Student: Which surface of the target does this antibody Fv cover? The target is a DUF1659 domain-containing protein from Eubacterium.

Target sequence: MAYERQKLKNELKIYLNYGEEGGKIKKKLKTFGGLSTDEAIATPEAVVRTAKALGTLMDPIISDITNVMYYDNIETA

Starting design: VH: EVQLVESGGGLVKPGGSLRLSCAASGYTLNKYILHWVRQAPGKGLEWIGYIIALADFRHYNEKFKTRFTISVDKAKNSAYLQMNSLRAEDTAVYYCTRHDLKIGALDYWGQGTLVTVSS VL: DIQMTQSPSSLSASVGDRVTITCRASEDIDDDLAWYQQKPGKVPKLLIYDADTLQTGVPSRFSGTGSGTDYTLTISSLQPEDVATYFCQQDVNFSLTFGQGTKLEIK

Predicted complex (target, then binder):
């Protein structure tokens, strides 16, 4: 019995502060699928640059930028 | 003023390919996300995928990822949906629609183009 | 994927009636919800975004409420021109999951 881990997908998560609405701070998480699973392509610089480019299409202030790599863990015969 | 016009629909046999076009006017594709959405006869809306031309960023519904490809031509202010290995269940009206991230909604829709996949 | 379930699937009502359509998400969507109207033979049209904000040019008889997973579209006094299918759509992860639609007819 052998085990492997395969990269499944990479998601960009942008945390946004929309400012005050109705007396409360409006904060949201927006998730963009489709980051490269090749970490040589989806470098920290590339992820941050992508998030900032997307930020120009939105009004709120970006508070945090993260990415999440998902793995499939498989048992090989 | 803002318009999206789909074209390229028609009758195609199973296993065939078809390329749909979406010509945008009244705005620049670079400033918004563009989605492809389809509606089978008498059915609901099904999201296919999007492209963010500004970031060269694409994402697809997993159902279509291996057969469908979205692209843009910035010079023509147009988007495309390449559909391969078509099946009868792909018969639908195909829409392109503009996503305004500032409001979080699809504010302009094209008129749609009918794709019929039949023997 | 976030699943969107609309209720009811179809509805008949009289002119002047108050009409309520509900939309339930499989997880919290934090008011990132839009409502669309599709009249017979026409393309979808945006009615409401951010759960409760009317798009420009939409009659004030339309309203949206809700939070978390449960959202409601209300037509305060049904008019003949409101015959359409209504869709909800989540805008959380941009996979754009739509509800299955609610077909509204006049009795």
């Amino acid at each position: 019995m052998a085990y492997e881990r395969q990269k499944l997908k990479n998601e960009l998560k942008i945390y946004l502060n929309y400012g005050e609405e109705g007396g409360k701070i409006k904060k949201k998480l927006k998730t963009f699928g489709g980051l490269s699973t090749d970490e040589a392509i989806a470098t920290p610089e590339a992820v941050v640059r992508t998030a900032k480019a997307l930020g120009t299409l939105m009004d709120p202030i970006i508070s945090d930028i993260t990415n999440v790599m998902y793995y499939d863990n498989i048992e090989t015969a | 003023e803002v318009q999206l016009v789909e074209s390229g629909g028609g009758l195609v046999k199973p296993g065939g390919s078809l390329r749909l076009s979406c010509a945008a006017s009244g705005y620049t594709l670079n400033k918004y996300i563009l989605h492809w959405v389809r509606q089978a006869p008498g059915k609901g809306l099904e999201w296919i995928g999007y492209i963010i031309a500004l970031a060269d960023f694409r994402h697809y519904n997993e159902k279509f990822k291996t057969r469908f490809t979205i692209s843009v031509d910035k010079a023509k202010n147009s988007a495309y949906l390449q559909m391969n290995s078509l099946r009868a269940e792909d018969t639908a009206v195909y829409y392109c629609t503009r996503h305004d991230l500032k409001i979080g909604a699809l504010d302009y829709w094209g008129q749609g183009t009918l794709v019929t996949v039949s023997s | 994927d976030i699943q969107m379930t609309q209720s009811p699937s179809s509805l008949s009502a009289s002119v002047g009636d108050r009409v309520t359509i509900t939309c339930r998400a499989s997880e919290d969507i934090d008011d990132d919800l839009a409502w669309y109207q599709q009249k017979p033979g026409k393309v979808p049209k945006l009615l409401i975004y951010d759960a409760d904000t009317l798009q420009t040019g939409v009659p004030s008889r339309f309203s949206g409420t809700g939070s978390g997973t449960d959202y409601t579209l209300t037509i305060s006094s049904l008019q003949p021109e409101d015959v359409a299918t209504y869709f909800c759509q989540q805008d959380v992860n941009f996979s754009l999951t739509f509800g299955q639609g609610t077909k509204l007819e006049i009795k």

Tutor: It covers a strand and loop running from target K28 to L35, and a helix and loop from A53 to D59. The heavy chain meets the mostly hydrophobic part, while light-chain aspartates face target K28 and K30. Residues are numbered sequentially along each chain. All structures and binding changes here are computed predictions, not measurements.

Student: Do heavy-chain L101Y and light-chain N93R improve recognition of the target?

Tutor: No, predicted recognition worsens greatly. Heavy-chain L101, in CDR-H3, rests against target L57 and M58, and light-chain N93, in CDR-L3, against target T31. The variant cannot be placed reliably, so its contacts are unknown. Tyrosine's hydroxyl may suit the hydrophobic patch poorly, or arginine may dislike the lysine-bearing strand.

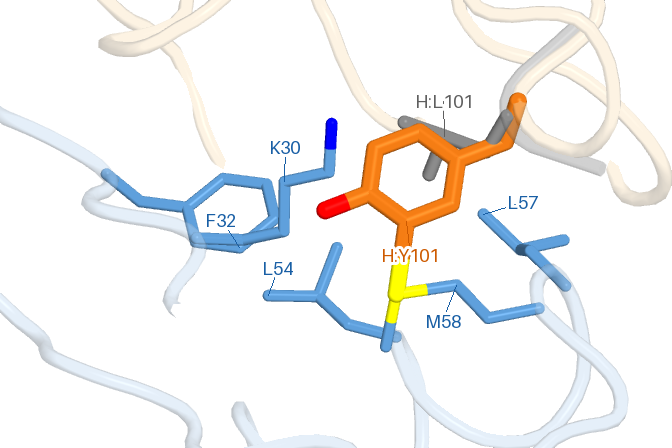
Heavy-chain L101Y near target F32, L57 and M58, with the old side chain gray, the new one orange and target residues blue. Dashes in these pictures mark polar contacts in a single prediction; a bond that most other predictions lack is treated as absent in the text.

Student: Would heavy-chain Y50P with light-chain N93E improve, impair or maintain binding?

Tutor: They are expected to maintain it. Proline gives up tyrosine's faint contact with target F32 and G33, and glutamate lands near the like-charged target E11. A new backbone hydrogen bond between light-chain F94 and target T31 may compensate. The starting design remains the best design so far.

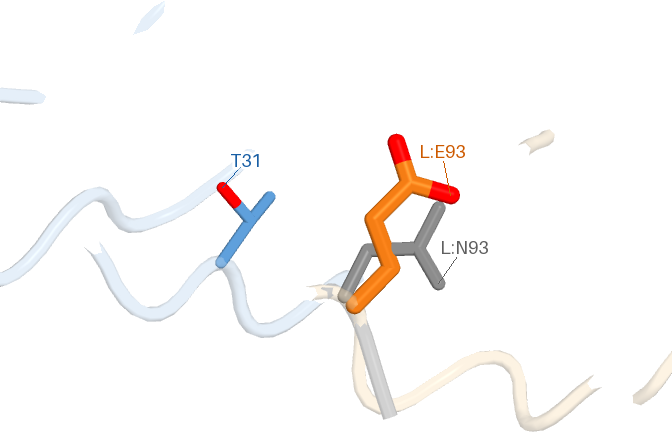
Light-chain N93E beside target T31.

Student: Do heavy-chain K102L and light-chain D32E leave binding intact?

Tutor: No, they impair predicted binding. Heavy-chain K102 lies along target L57 and M58 and forms a salt bridge with D59, while light-chain D32 pairs with target K28 and K30. Leucine removes a charge and glutamate lengthens a side chain, but without a dependable structure the cause stays open.

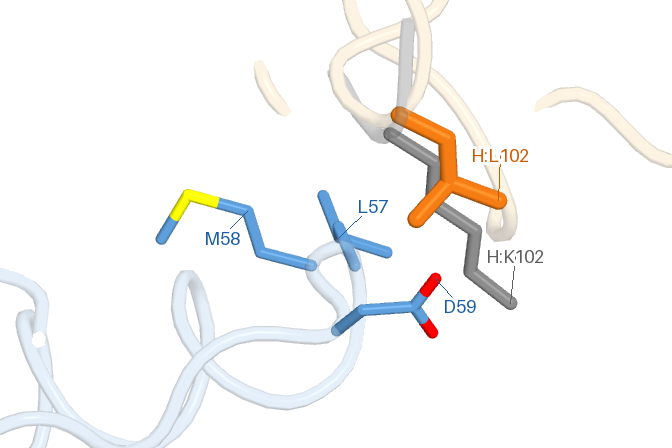
Heavy-chain K102L beside target L57, M58 and D59.

Student: How do heavy-chain N30L and I52R alter the interaction?

Tutor: The modelled interaction is diminished. Heavy-chain N30 only grazes target L57, whereas heavy-chain I52, in CDR-H2, sits against target F32 and L54. The new arrangement is uncertain, though pressing a charge onto those nonpolar side chains is plausibly costly.

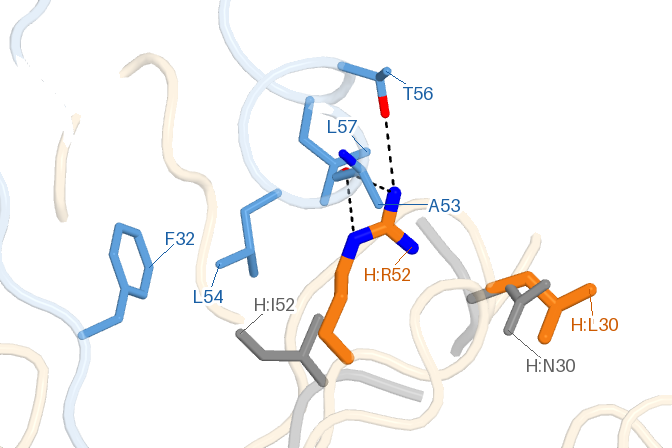
Heavy-chain I52R and N30L near target F32, L54 and L57.

Student: Do light-chain D32K and D50W confer better recognition?

Tutor: No, computed recognition is far worse, with no trustworthy placement. Light-chain D50 has no stable contact to lose, but D32K puts a positive charge where aspartate pairs with target K28 and K30. Repulsion is a reasonable guess, although tryptophan may contribute.

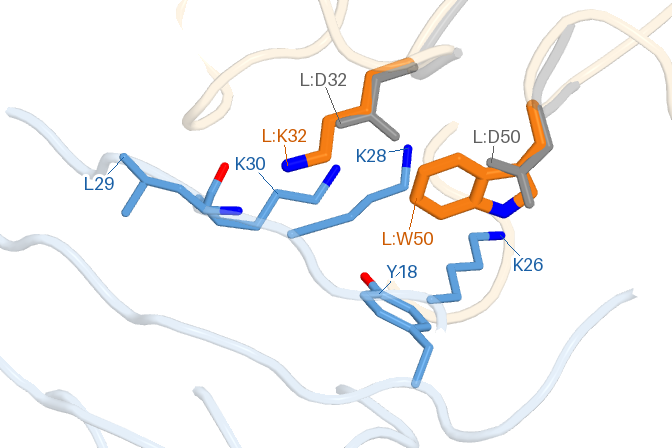
Light-chain D32K and D50W near target Y18, K28 and K30, with the variant laid onto the earlier design's pose.

Student: What is your estimate for heavy-chain I33F with L101F?

Tutor: Predicted binding holds about level. Heavy-chain F101 keeps leucine's contacts with target L57 and M58 and adds F32, which heavy-chain residue 33 skims both before and after. Heavy-chain A55 gains target L54, but heavy-chain F57 and K102 lose some packing. An aromatic ring evidently can fit at 101, yet neither mutation is kept.

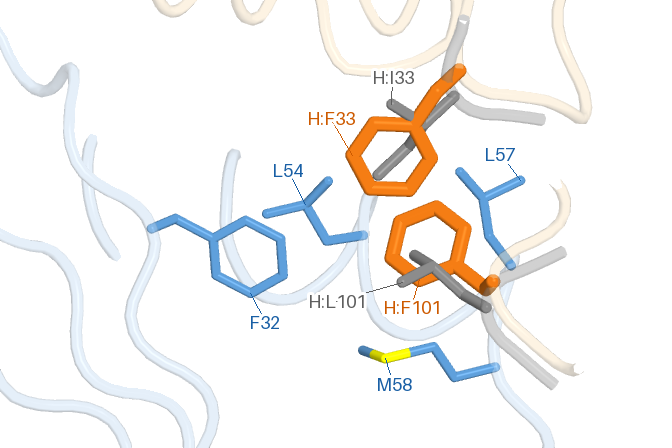
Heavy-chain L101F and I33F near target F32, L54, L57 and M58.

Student: Does binding stay intact with heavy-chain F57I and K102V?

Tutor: Yes, essentially untouched in the prediction. Heavy-chain F57 covers target G33, G34 and L35; isoleucine meets G34 and T50 instead. Valine touches target D59 but gives up the salt bridge and the contacts with target L57 and M58. That bridge may be dispensable, or a new hydrogen bond from heavy-chain Y50 to the target G33 backbone may offset its loss. The starting design stays.

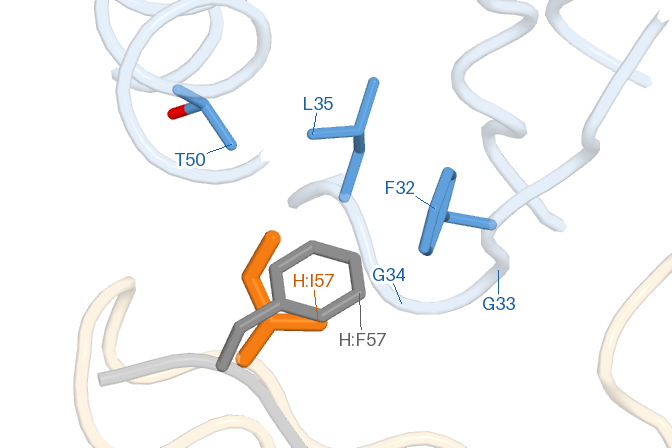
Heavy-chain F57I near target G33, G34, L35 and T50.

Student: How does the interaction respond to heavy-chain I52K and F57V?

Tutor: It is predicted to be greatly diminished, and no reliable complex emerges. A positive charge again replaces the isoleucine facing target F32 and L54, suggesting that this spot prefers hydrocarbon. Valine also offers the target's G33 to L35 loop less surface than phenylalanine does.

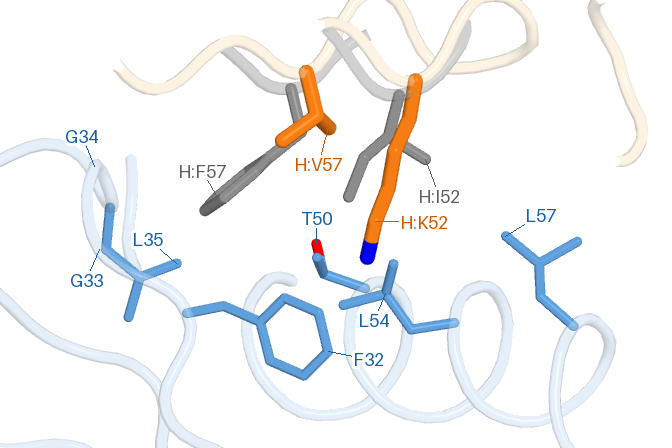
Heavy-chain F57V and I52K near target F32, L35 and L54, with the variant laid onto the earlier design's pose.

Student: Is recognition improved by heavy-chain L54R and light-chain D32F?

Tutor: No, modelled recognition worsens. Arginine keeps leucine's contact with target A53, loses L57 and hydrogen-bonds to T56. Phenylalanine lies against target K28 and K30 but cannot form aspartate's salt bridges. Heavy-chain Y50 and H59 gain hydrogen bonds to the target backbone, apparently too little to repay those losses.

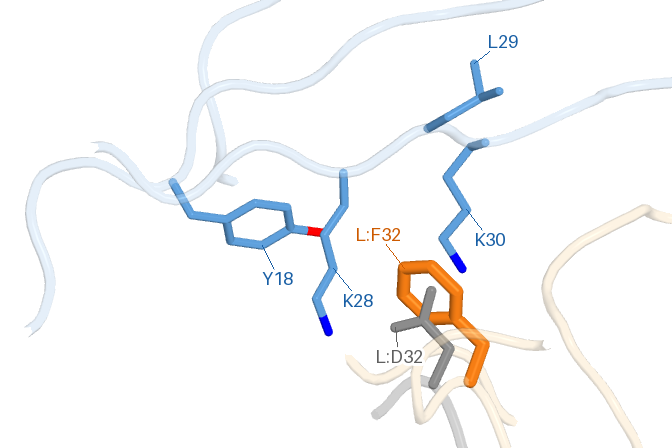
Light-chain D32F near target Y18, K28 and K30.

Student: Would heavy-chain L101V with light-chain N93L improve, impair or maintain binding?

Tutor: They are expected to impair it. Valine is shorter than leucine and may struggle to reach target L57 and M58, while the light-chain mutation removes a polar group beside target T31. The variant's placement is too uncertain to confirm either idea.

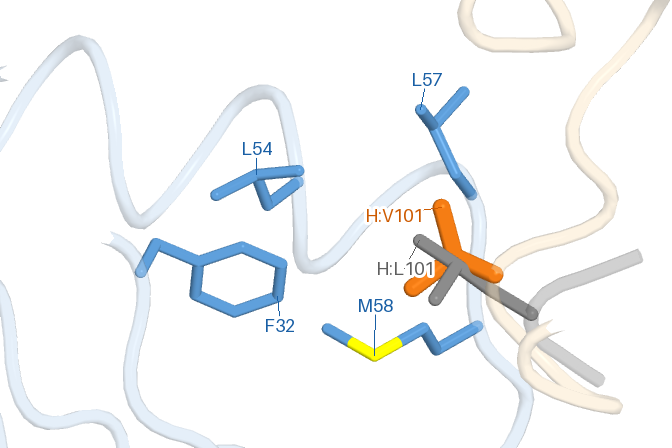
Heavy-chain L101V near target F32, L57 and M58.

Student: Do heavy-chain A55V and G104D leave binding intact?

Tutor: Yes, and they improve predicted binding. Neither original residue has a steady contact. Valine now reaches target T50 and L54 on the helix, and aspartate forms a salt bridge with target K30. Light-chain D91 loses its bonds to that lysine, while light-chain N93 gains a hydrogen bond to target T31. Added packing, rearranged charge pairing or both could explain the gain. Both mutations enter the best design so far.

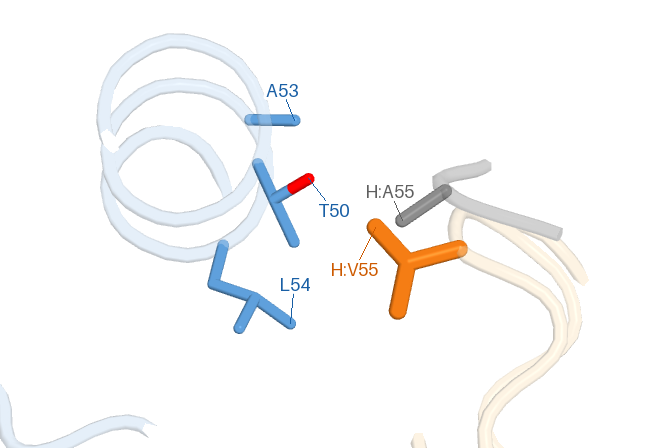
Heavy-chain A55V beside target T50, A53 and L54.

Student: On that background, how do heavy-chain K102I and light-chain N93F alter the interaction?

Tutor: They leave the computed interaction about the same and are not kept. Isoleucine touches only target D59, without a salt bridge, and phenylalanine stays against target T31 without the hydrogen bond. Neither polar link seems essential.

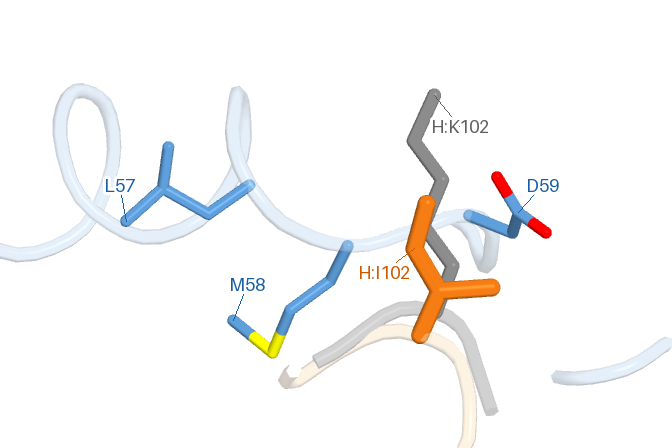
Heavy-chain K102I beside target L57, M58 and D59.

Student: Do heavy-chain K102G and light-chain F94W improve recognition?

Tutor: No, predicted recognition falls sharply. Glycine loses lysine's packing and salt bridge, merely brushing target L57. Tryptophan retains target K30 and F32 and adds a hydrogen bond to the T31 backbone, but heavy-chain V55 leaves target L54. Glycine may loosen CDR-H3, or the larger ring may shift the fit.

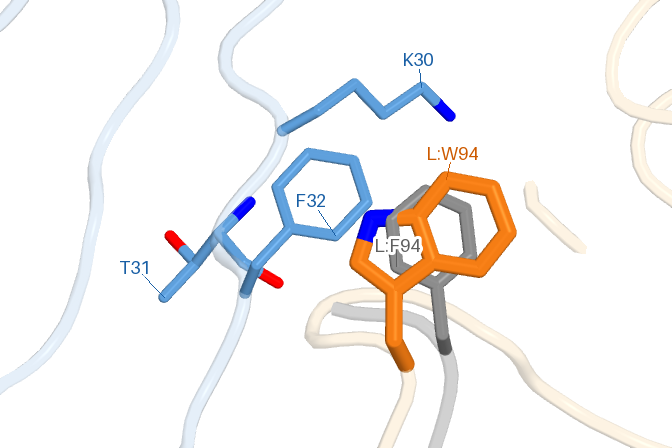
Light-chain F94W beside target K30, T31 and F32.

Student: What do you estimate for heavy-chain F57Y with light-chain D32V?

Tutor: Binding is expected to weaken. In the best design so far, heavy-chain F57 also reaches target L12, F32 and T50. Tyrosine drops L12 and G34 but hydrogen-bonds to the target backbone at F32 and G33. Valine forfeits the salt bridges to target K28 and K30, a plausible cost. Light-chain D30 also loses its hydrogen bond to target K28, and heavy-chain V55 its helix contacts.

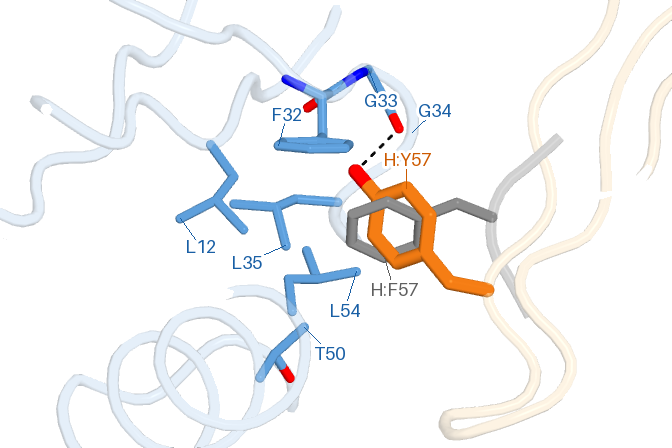
Heavy-chain F57Y near target F32, G33, L35 and T50.

Student: Is binding preserved with heavy-chain K102R and light-chain D32N?

Tutor: Yes, modelled binding is essentially unchanged. Arginine keeps the salt bridge to target D59, though not the contacts with L57 and M58. Asparagine trades aspartate's bridges for a hydrogen bond to target K28, so a small neutral polar partner may suffice. Neither is carried forward.

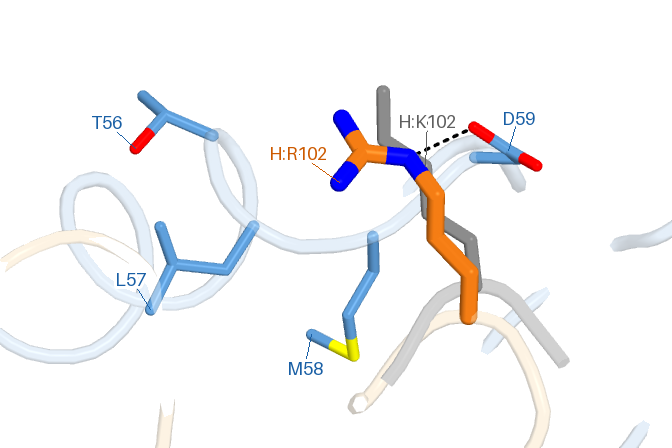
Heavy-chain K102R near target L57, M58 and D59.

Student: How do heavy-chain N30D and light-chain F94S change the interaction?

Tutor: The predicted interaction is enhanced. Heavy-chain residue 30 still only grazes target L57. Serine exchanges phenylalanine's packing against target K30 and F32 for a hydrogen bond to target E11, while light-chain N93 loses its hydrogen bond to target T31. A small polar residue may fit the strand more easily, but neither mutation is tested alone. Both join the best design so far.

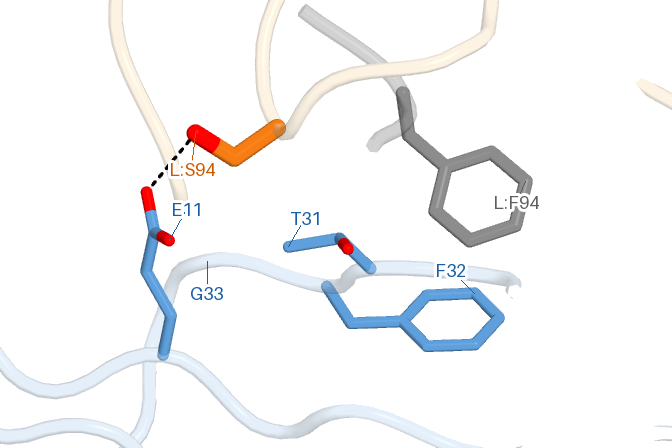
Light-chain F94S near target E11, T31 and F32, with the old binder laid onto the new pose.

Student: Do heavy-chain T28D and F57L confer improved recognition?

Tutor: Yes, computed recognition improves, and both are kept. Heavy-chain residue 28 makes no lasting contact in either form. Leucine holds target G34 and L35 but lets go of L12, F32 and T50. The contacts do not explain this gain.

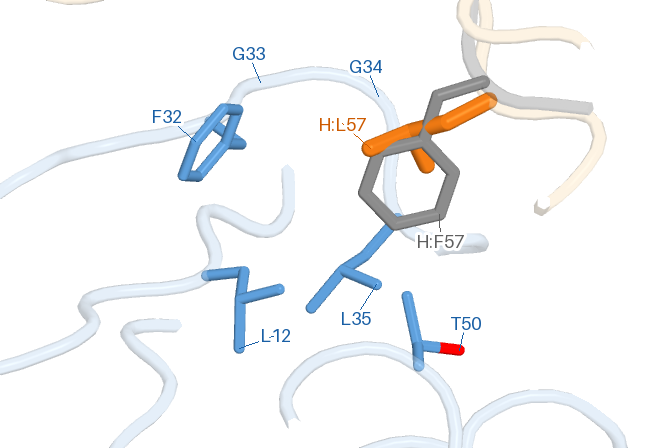
Heavy-chain F57L near target L12, F32, G34, L35 and T50.

Student: Which design is best overall?

Tutor: That one, with heavy-chain T28D, N30D, A55V, F57L and G104D plus light-chain F94S. Its predicted binding is far better than the starting design's, and its interface is confidently modelled.

Final design: VH: EVQLVESGGGLVKPGGSLRLSCAASGYDLDKYILHWVRQAPGKGLEWIGYIIALVDLRHYNEKFKTRFTISVDKAKNSAYLQMNSLRAEDTAVYYCTRHDLKIDALDYWGQGTLVTVSS VL: DIQMTQSPSSLSASVGDRVTITCRASEDIDDDLAWYQQKPGKVPKLLIYDADTLQTGVPSRFSGTGSGTDYTLTISSLQPEDVATYFCQQDVNSSLTFGQGTKLEIK

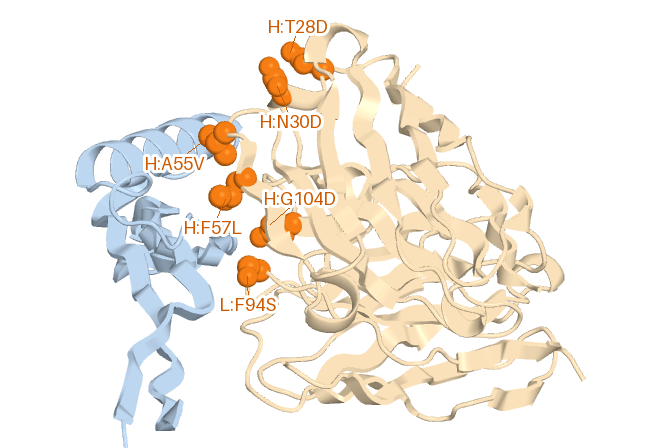
The whole final complex, with the target pale blue, the binder pale orange and side chains that differ from the start as orange spheres.

Student: What does this target want from a binder?

Tutor: The predictions favor a hydrophobic center with acidic partners alongside. Heavy-chain I52, L54, V55 and L101 cover target F32 and the stretch from T50 to M58, and heavy-chain L57 covers target G34 and L35. Light-chain D32 pairs with target K28, and heavy-chain D104 with target K30. The favored design also has a small serine at light-chain 94, which ends up against target T31 and F32, no longer bonded to E11.

Heavy-chain 102 is more permissive: valine, isoleucine and arginine appear in variants that hold level, though leucine and glycine appear in poorer ones. The predictions argue against positive charges at heavy-chain 52 and 54, tyrosine or valine at heavy-chain 101, and anything tried at light-chain 32 besides aspartate or asparagine. Because every variant pairs two mutations, each single-position preference remains an inference.